# Minibinder design against a Mycoplasmopsis pullorum GA module-containing protein

A lone phenylalanine, set in a loop, is the only aromatic residue in this site on the GA module-containing protein of Mycoplasmopsis pullorum. The rest is mostly helical, mixing leucines, isoleucines and alanines with polar and charged side chains. All structures and binding effects here are model predictions, not experimental findings.

Target sequence: ETKELNKNDINYKWADQGLKNTFDEKLKALKDLIESKDATTELIANAKTNLEKAYNALNGDTKHANLNNKIDTLTSLDDAQRQALKEKIKSFDDYTKAKKLVTNAQNLNDAIKTLQDKISTAENTK

Starting binder, 76 residues: DDDDDDDDEILAYMMERLPELADKIQDKFASGGLSPDTMKALVKKFKRIRKLVIVIPAEIEEVREAFDEFEEELDD

This is the structural model for those sequences.
């Protein structure tokens, strides 16, 4: 059974606009065909295949995985902090906001590491 | 009120204060002004700061207090 493909998941929400536009076009084509007197089983199956291809071309899940991988590199945060960040980014409908949050976390991680390094240097050479 | 605006205030504060404190430690270390007791206190206060550095701290005043207490120890 073809999954009902819609606009509620991250794969769609965070995808490039051009990919979203293609998905929207194929979804509309399928819906229009289903309501049409001209619909045949073969025409509907082809439209479903085109919609599935458009969904699989969406890159929102790839962007989500890339952000999670960047969060995993933030070694100056602890595990609970990294997990909280992973949960927070999922709340954004806008990929740009999620990406900005992760970039800010990277900058904080680096600033924390710098402070920690200065403390450790002073501690170890006294 | 947008949660992003509150997070931006906390982020801006931390991004300003972390390098300031790192510079202060280096200056105090170079001048020989860091006693073992002071270093022990600074390590403890840094642990508090580190726990507050999450992208979504709920309370800017708690963040300010942790940084101020670290700096007071350094200035002592």
């Amino acid at each position: 059974e073809t999954k009902e493909l819609n606009k509620n998941d991250i794969n769609y929400k965070w995808a490039d606009q051009g990919l979203k536009n293609t998905f929207d076009e194929k979804l509309k084509a399928l819906k229009d065909l289903i309501e049409s007197k001209d619909a045949t089983t073969e025409l509907i199956a082809n439209a479903k295949t085109n919609l599935e291809k458009a969904y699989n071309a969406l890159n929102g899940d790839t962007k989500h995985a890339n952000l999670n991988n960047k969060i995993d590199t933030l070694t100056s945060l602890d595990d609970a902090q990294r997990q909280a960040l992973k949960e927070k980014i999922k709340s954004f409908d806008d990929y740009t906001k999620a990406k900005k949050l992760v970039t800010n976390a990277q900058n904080l991680n680096d600033a924390i590491k710098t402070l920690q390094d200065k403390i450790s240097t002073a501690e170890n050479t006294k | 009120d947008d949660d992003d605006d509150d997070d931006d205030e906390i982020l801006a504060y931390m991004m300003e204060r972390l390098p300031e404190l790192a510079d202060k430690i280096q200056d105090k270390f170079a001048s020989g002004g860091l006693s073992p007791d002071t270093m022990k206190a600074l390590v403890k206060k840094f642990k508090r700061i580190r726990k507050l550095v999450i992208v979504i701290p709920a309370e800017i005043e708690e963040v300010r207090e942790a940084f101020d207490e670290f700096e007071e120890e350094l200035d002592d």

Each design adds swaps to the incumbent, the best binder so far. Residues cited with numbers of 76 or above are the target's, and lower numbers are the binder's.

## Helix 1 and the target's C-terminal helix

The first design is A22I/F29I. In helix 1, Ala22 rests against target Leu115, and Phe29 covers Ala122 and Thr125. It underperforms the starting binder by a wide margin in silico, and no reliable binding mode emerges. Isoleucine may crowd position 22 or fit poorly in place of the flat ring at 29.

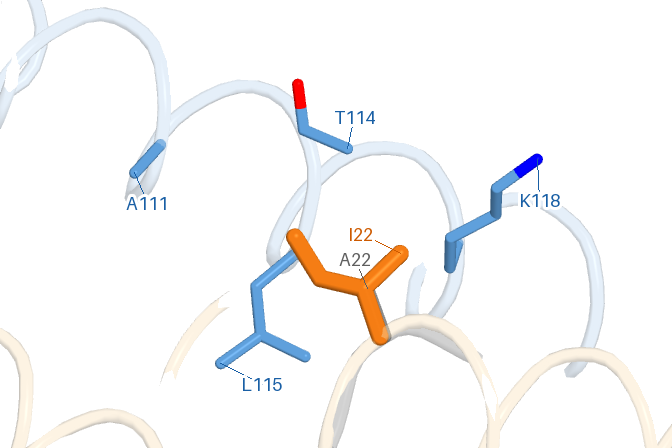
A22I laid onto the earlier pose near Ala111, Thr114, Leu115 and Lys118, with the old side chain gray, the new one orange and target residues blue. Dashes in these pictures mark polar contacts in a single prediction; the description keeps to bonds found in a majority of the models.

L18S/F29N replaces Leu18, which touches target Ala111, along with the same phenylalanine. In silico it underperforms badly, and the model cannot place it with confidence. Two small polar side chains probably leave too little nonpolar surface along helix 1, though their shares of the loss are unknown.

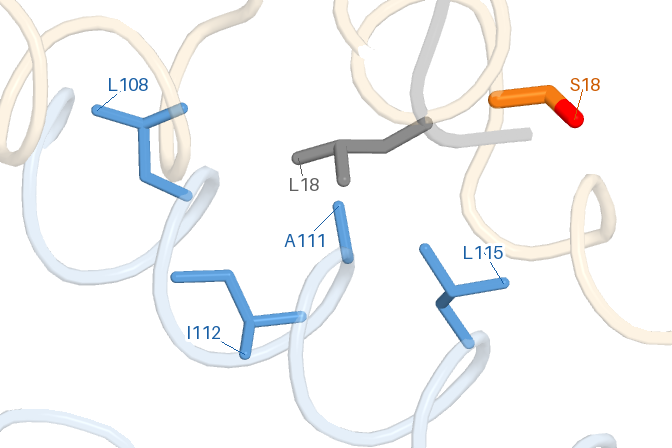
L18S overlaid on the earlier pose beside target Leu108, Ala111, Ile112 and Leu115.

## Helix 2 and the following loop

In F46M/I56W, the outgoing Phe46 of helix 2 lies against target Ile112, Leu115, Gln116 and Ile119, while loop residue Ile56 has no steady partner. This design underperforms in silico. Met46 no longer reaches Ile112, Trp56 only grazes Gln81 and Leu101, and Val55 loses Leu85. Either a less well filled patch or a disturbed loop could be responsible.

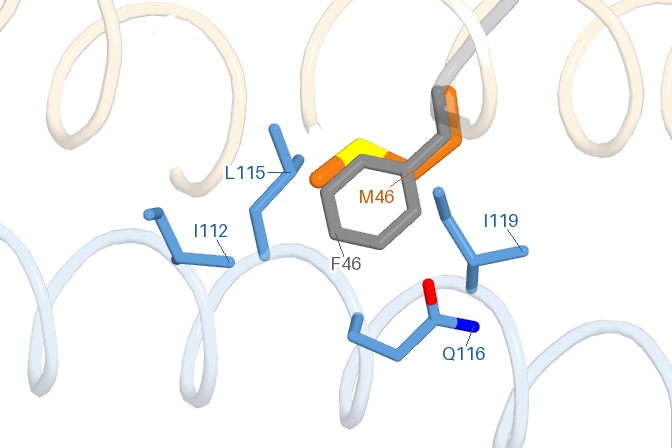
F46M with target Ile112, Leu115, Gln116 and Ile119.

I54K/F70L changes loop residue Ile54, next to target Gln81, and Phe70, which reaches Ile119 from helix 3. The pair heavily underperforms in silico and gives no trustworthy complex. A charge in the loop may be costly, or leucine may not fill the space left by the ring.

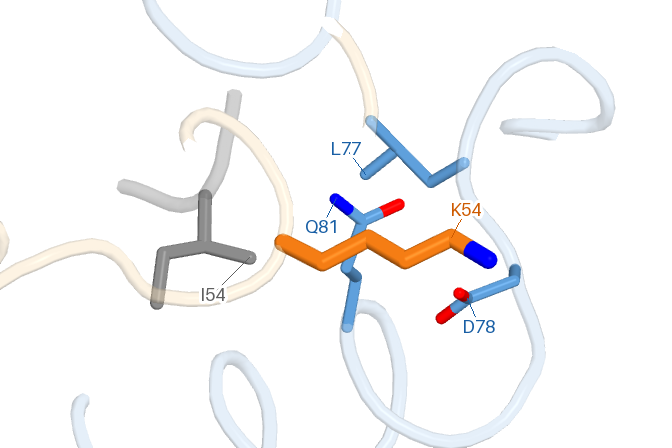
I54K superimposed on the earlier pose near target Leu77, Asp78 and Gln81.

## The Thr125 edge

F29H alone replaces the ring that covers target Ala122 and Thr125. It outperforms the starting binder in silico and becomes the incumbent. His29 keeps both contacts and hydrogen-bonds to Thr125, including its backbone. Elsewhere, Arg50 gains Ile112 and Ile54 gains Ala105. Histidine probably suits this edge because it stays flat while offering nitrogens to a polar partner.

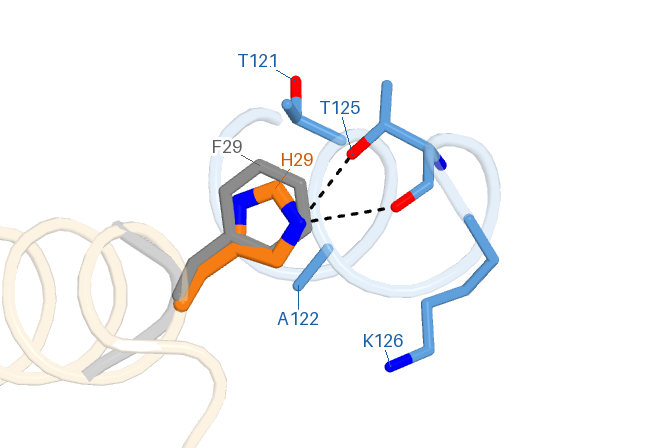
F29H beside target Thr121, Ala122, Thr125 and Lys126.

E20K/H29F reverses the charge of Glu20, which has no lasting target contact, and removes the histidine bonded to Thr125. In silico, the design underperforms. Lys20 finds no partner, and Phe29 touches Ala122 and Thr125 without hydrogen bonds. This fits the idea that those bonds matter, although Lys20 may also contribute.

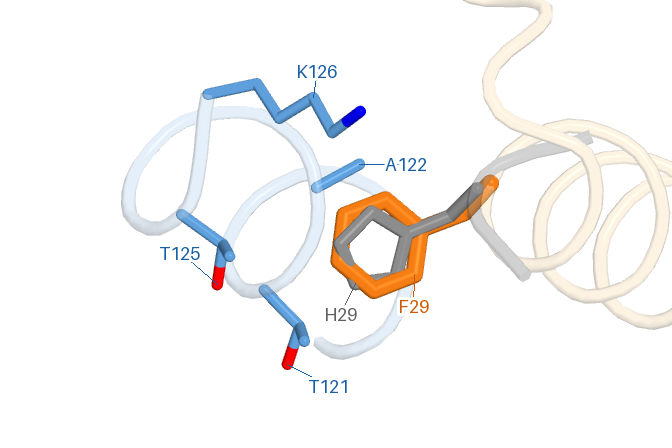
H29F beside target Thr121, Ala122, Thr125 and Lys126.

## Along the face of helix 1

D8F/Q26E alters Asp8, which makes no steady contact, and Gln26, which leans on and hydrogen-bonds to target Lys118. It performs about level with the incumbent in silico and is not kept. Phe8 meets Lys100 and Leu101, and Glu26 forms a salt bridge with Lys118. However, Leu11 loses Asn104 and Leu108, and Phe46 loses Ile112, so gains and losses may cancel.

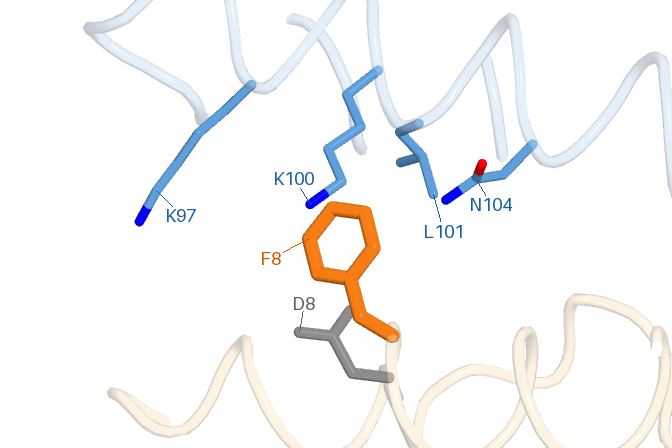
D8F among target Lys97, Lys100, Leu101 and Asn104.

L18K is a single swap at the leucine that now touches target Ala111 and Ile112. It underperforms severely in silico, with no dependable pose. The likely cause is a charged group pressed against a nonpolar stretch, where it would give up water without gaining a partner.

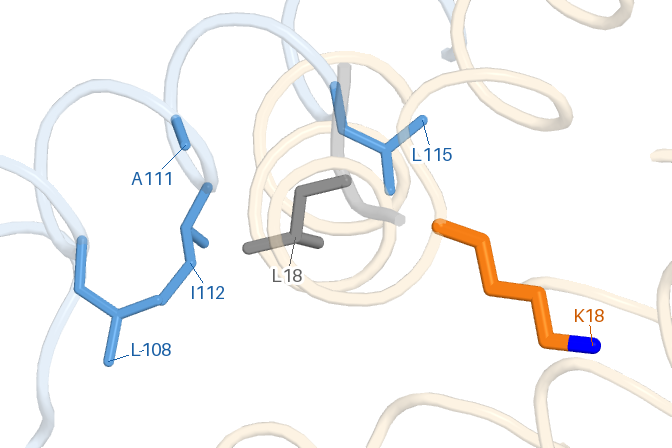
L18K laid onto the earlier pose near target Leu108, Ala111, Ile112 and Leu115.

## The loop and the Leu85 patch

I54G/I56P removes Ile54, by now in contact with target Leu77, Leu85, Ala105 and Leu108, and the unengaged Ile56. The design outperforms the incumbent in silico, and both swaps carry forward. Neither new residue holds a steady contact. Val53 trades Ile112 for packing against Gln81, while Leu18 and Phe70 gain Leu115. These shifts do not clearly explain the result, but flexible glycine and rigid proline may together favor a better loop shape.

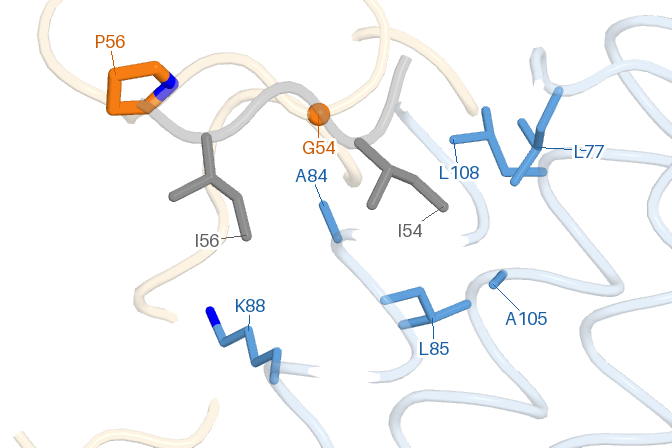
I54G and I56P with target Leu77, Ala84, Leu85, Lys88, Ala105 and Leu108.

Next comes M15E/V53A. Met15 in helix 1 spans target Asn107, Leu108 and Ala111, and Val53 sits against Gln81 with a backbone hydrogen bond. This combination underperforms in silico. Glu15 retains only Asn107, while Ala53 keeps the bond and touches Leu108. Asp4 gains a salt bridge to Lys88 and Val55 regains Leu85, but Leu11 loses Asn104. Giving up methionine's nonpolar contacts is a plausible cost, though the alanine may share the blame.

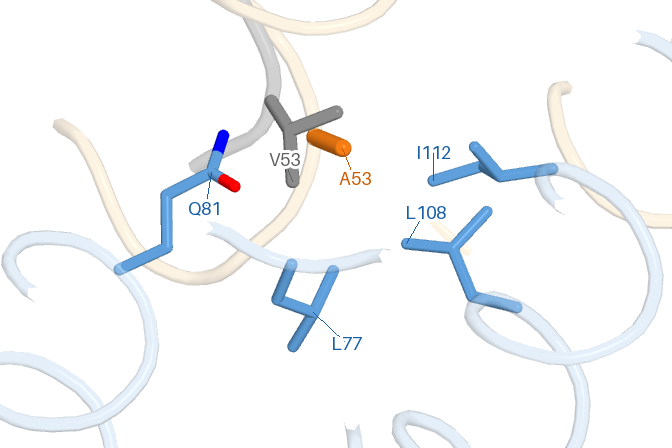
V53A near target Leu77, Gln81, Leu108 and Ile112.

D8F/V55F puts phenylalanines in place of Asp8 and Val55, neither of which has a steady partner in the incumbent. It outperforms that binder in silico and takes its place. Phe8 again meets target Lys100 and Leu101, and Phe55 settles among Leu77, Ala84, Leu85, Leu101 and Ala105, covering much of the patch Ile54 once touched. Asp4 pairs with Lys88, and contacts shift along helix 1. Burial of Phe55 is an attractive explanation, since the earlier design with Phe8 only drew level, but neither swap is tested alone.

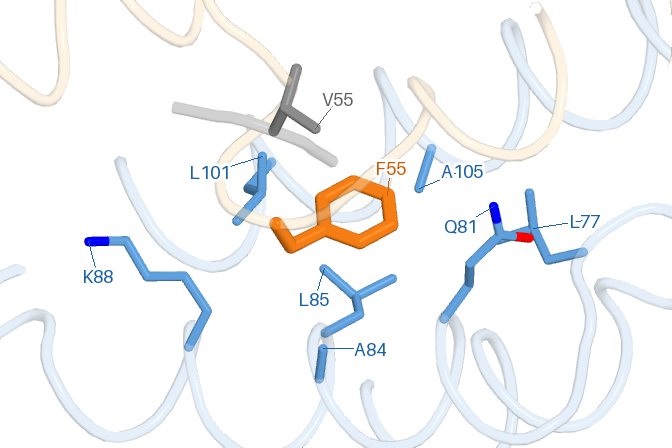
V55F, with the old binder laid onto the new pose, among target Leu77, Gln81, Ala84, Leu85, Lys88, Leu101 and Ala105.

## Around Gln81 and Ile112

L18A/R50Q shortens Leu18, which lies against target Ala111 and Ile112, and Arg50 of helix 2. The arginine touches Ile112, hydrogen-bonds to the Ser76 backbone and bonds to Gln81 through its own backbone. In silico the pair underperforms. Ala18 touches Ala111 and Leu115, Gln50 keeps only the Gln81 bond, and Leu21 loses Leu115. Ala22 gains Lys118 and Phe46 regains Ile112, but these apparently cannot make up for the shorter side chains.

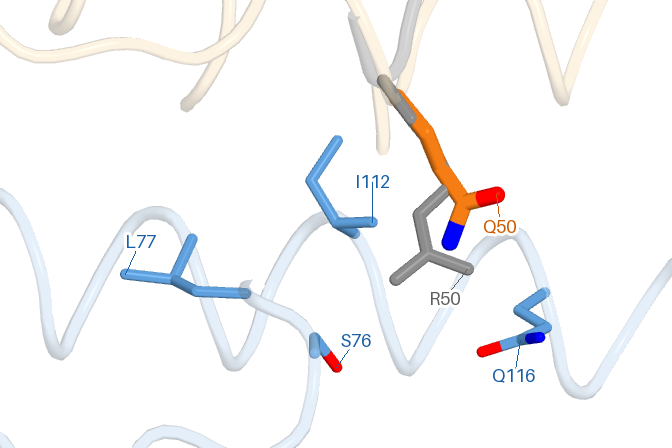
R50Q near target Ser76, Leu77, Ile112 and Gln116.

V53A/F55D targets two loop residues: Val53, now touching target Gln81, Leu108 and Ile112, and Phe55 in the Leu85 patch. It greatly underperforms the incumbent in silico. Ala53 keeps only Ile112, Asp55 merely brushes Gln81, and the backbone bonds from positions 50 and 53 to Gln81 disappear. A carboxylate is a poor match for leucines and alanines, which may explain why this loss exceeds that of the earlier design containing V53A.

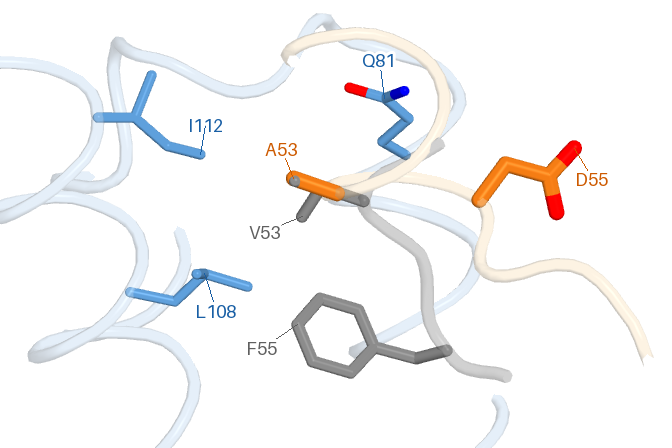
F55D and V53A, with the old binder laid onto the new pose, near target Gln81, Leu108 and Ile112.

## The Leu101 flank and the Ile119 surface

F8Y/I25Y introduces tyrosines at Phe8, beside target Lys100 and Leu101, and at Ile25, beside Lys118 and Ile119. The result underperforms in silico. Tyr8 gives up Lys100 and bonds to the Lys97 backbone, and Tyr25 extends to Ala122. Meanwhile His29 loses its packing and hydrogen bond with Thr125, and Leu21 loses Leu115. The bulkier residue at 25 may displace the histidine one turn away, though Tyr8 cannot be ruled out.

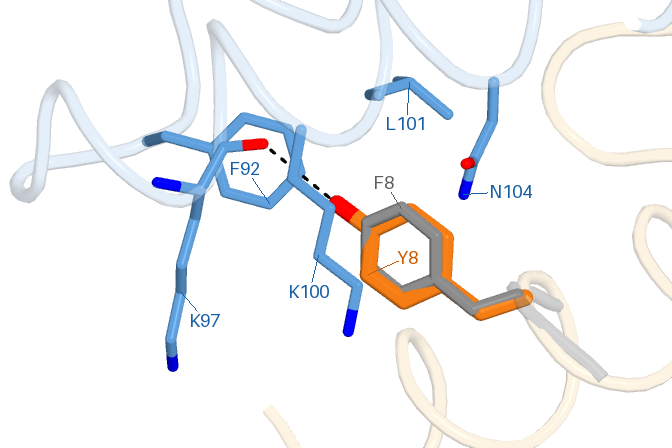
F8Y among target Phe92, Lys97, Lys100, Leu101 and Asn104.

I25V/F46Y trims the same isoleucine and adds a hydroxyl to Phe46, which covers target Leu115, Gln116 and Ile119. In silico it roughly matches the incumbent, which stays. Tyr46 keeps those contacts and hydrogen-bonds to Gln116, Val43 reaches Glu123, and Arg50 adds a bond to Gln81. Val25 and Met39 both lose Ile119, however, and Leu21 loses Leu115. The polar gains may simply offset the thinner packing.

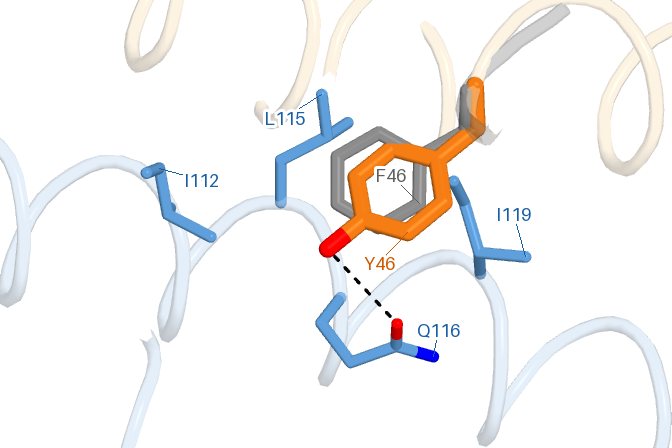
F46Y with target Ile112, Leu115, Gln116 and Ile119.

L18K/M39Q replaces Leu18, against target Ala111 and Ile112, and Met39 of helix 2, against Ile119 and Ala122. It underperforms by a large margin in silico. Lys18 lies along Ala111, Thr114 and Leu115, and Gln39 touches only Glu123. Leu11 and Met14 gain contacts, but Met15 loses Asn104 and Leu108, and the Asp4 salt bridge to Lys88 breaks. Given its earlier effect alone, L18K could account for much of the loss.

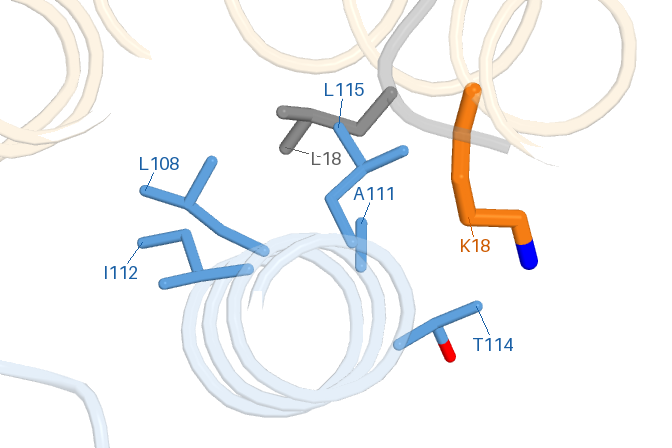
L18K near target Leu108, Ala111, Ile112, Thr114 and Leu115.

## The complete interface

The best design overall carries D8F/F29H/I54G/V55F/I56P. It far outperforms the starting binder in silico, and its interface is predicted with confidence.

Final sequence: DDDDDDDFEILAYMMERLPELADKIQDKHASGGLSPDTMKALVKKFKRIRKLVGFPPAEIEEVREAFDEFEEELDD

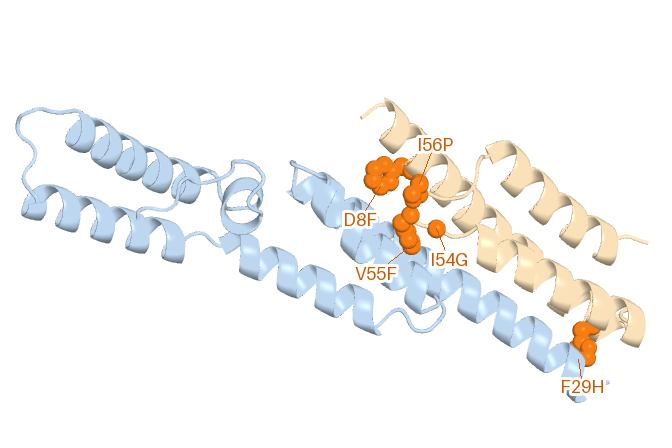
The final complex, with the target pale blue, the binder pale orange and side chains that differ from the start as orange spheres.

## What the target wants from a binder

The predictions favor nonpolar cover along the target helix from Leu108 to Ala122, supplied by binder Met15, Leu18, Leu21, Ala22, Ile25, Met39, Phe46 and Phe70. Position 46 appears to suit an aromatic ring, and tyrosine may be tolerated there.

In the loop, they favor Gly54 and Pro56 flanking a phenylalanine at 55 that fills the Leu85 patch, with Val53 and Arg50 holding target Gln81. These preferences come from paired swaps. The clearest single gain is histidine at 29, a flat ring able to hydrogen-bond to Thr125. At the opposite end, the favored design places Phe8 against Lys100 and Leu101, Asp1 against Lys97, and Asp4 against Lys88 and the lone aromatic, Phe92.

The predictions argue most directly against lysine at 18. With less certainty, they also disfavor acids at 15 and 55, small residues at 18 and 53, glutamine at 39 or 50, and extra bulk at 22 or 25. Polar groups fare best where they meet a partner and leave the nonpolar packing intact.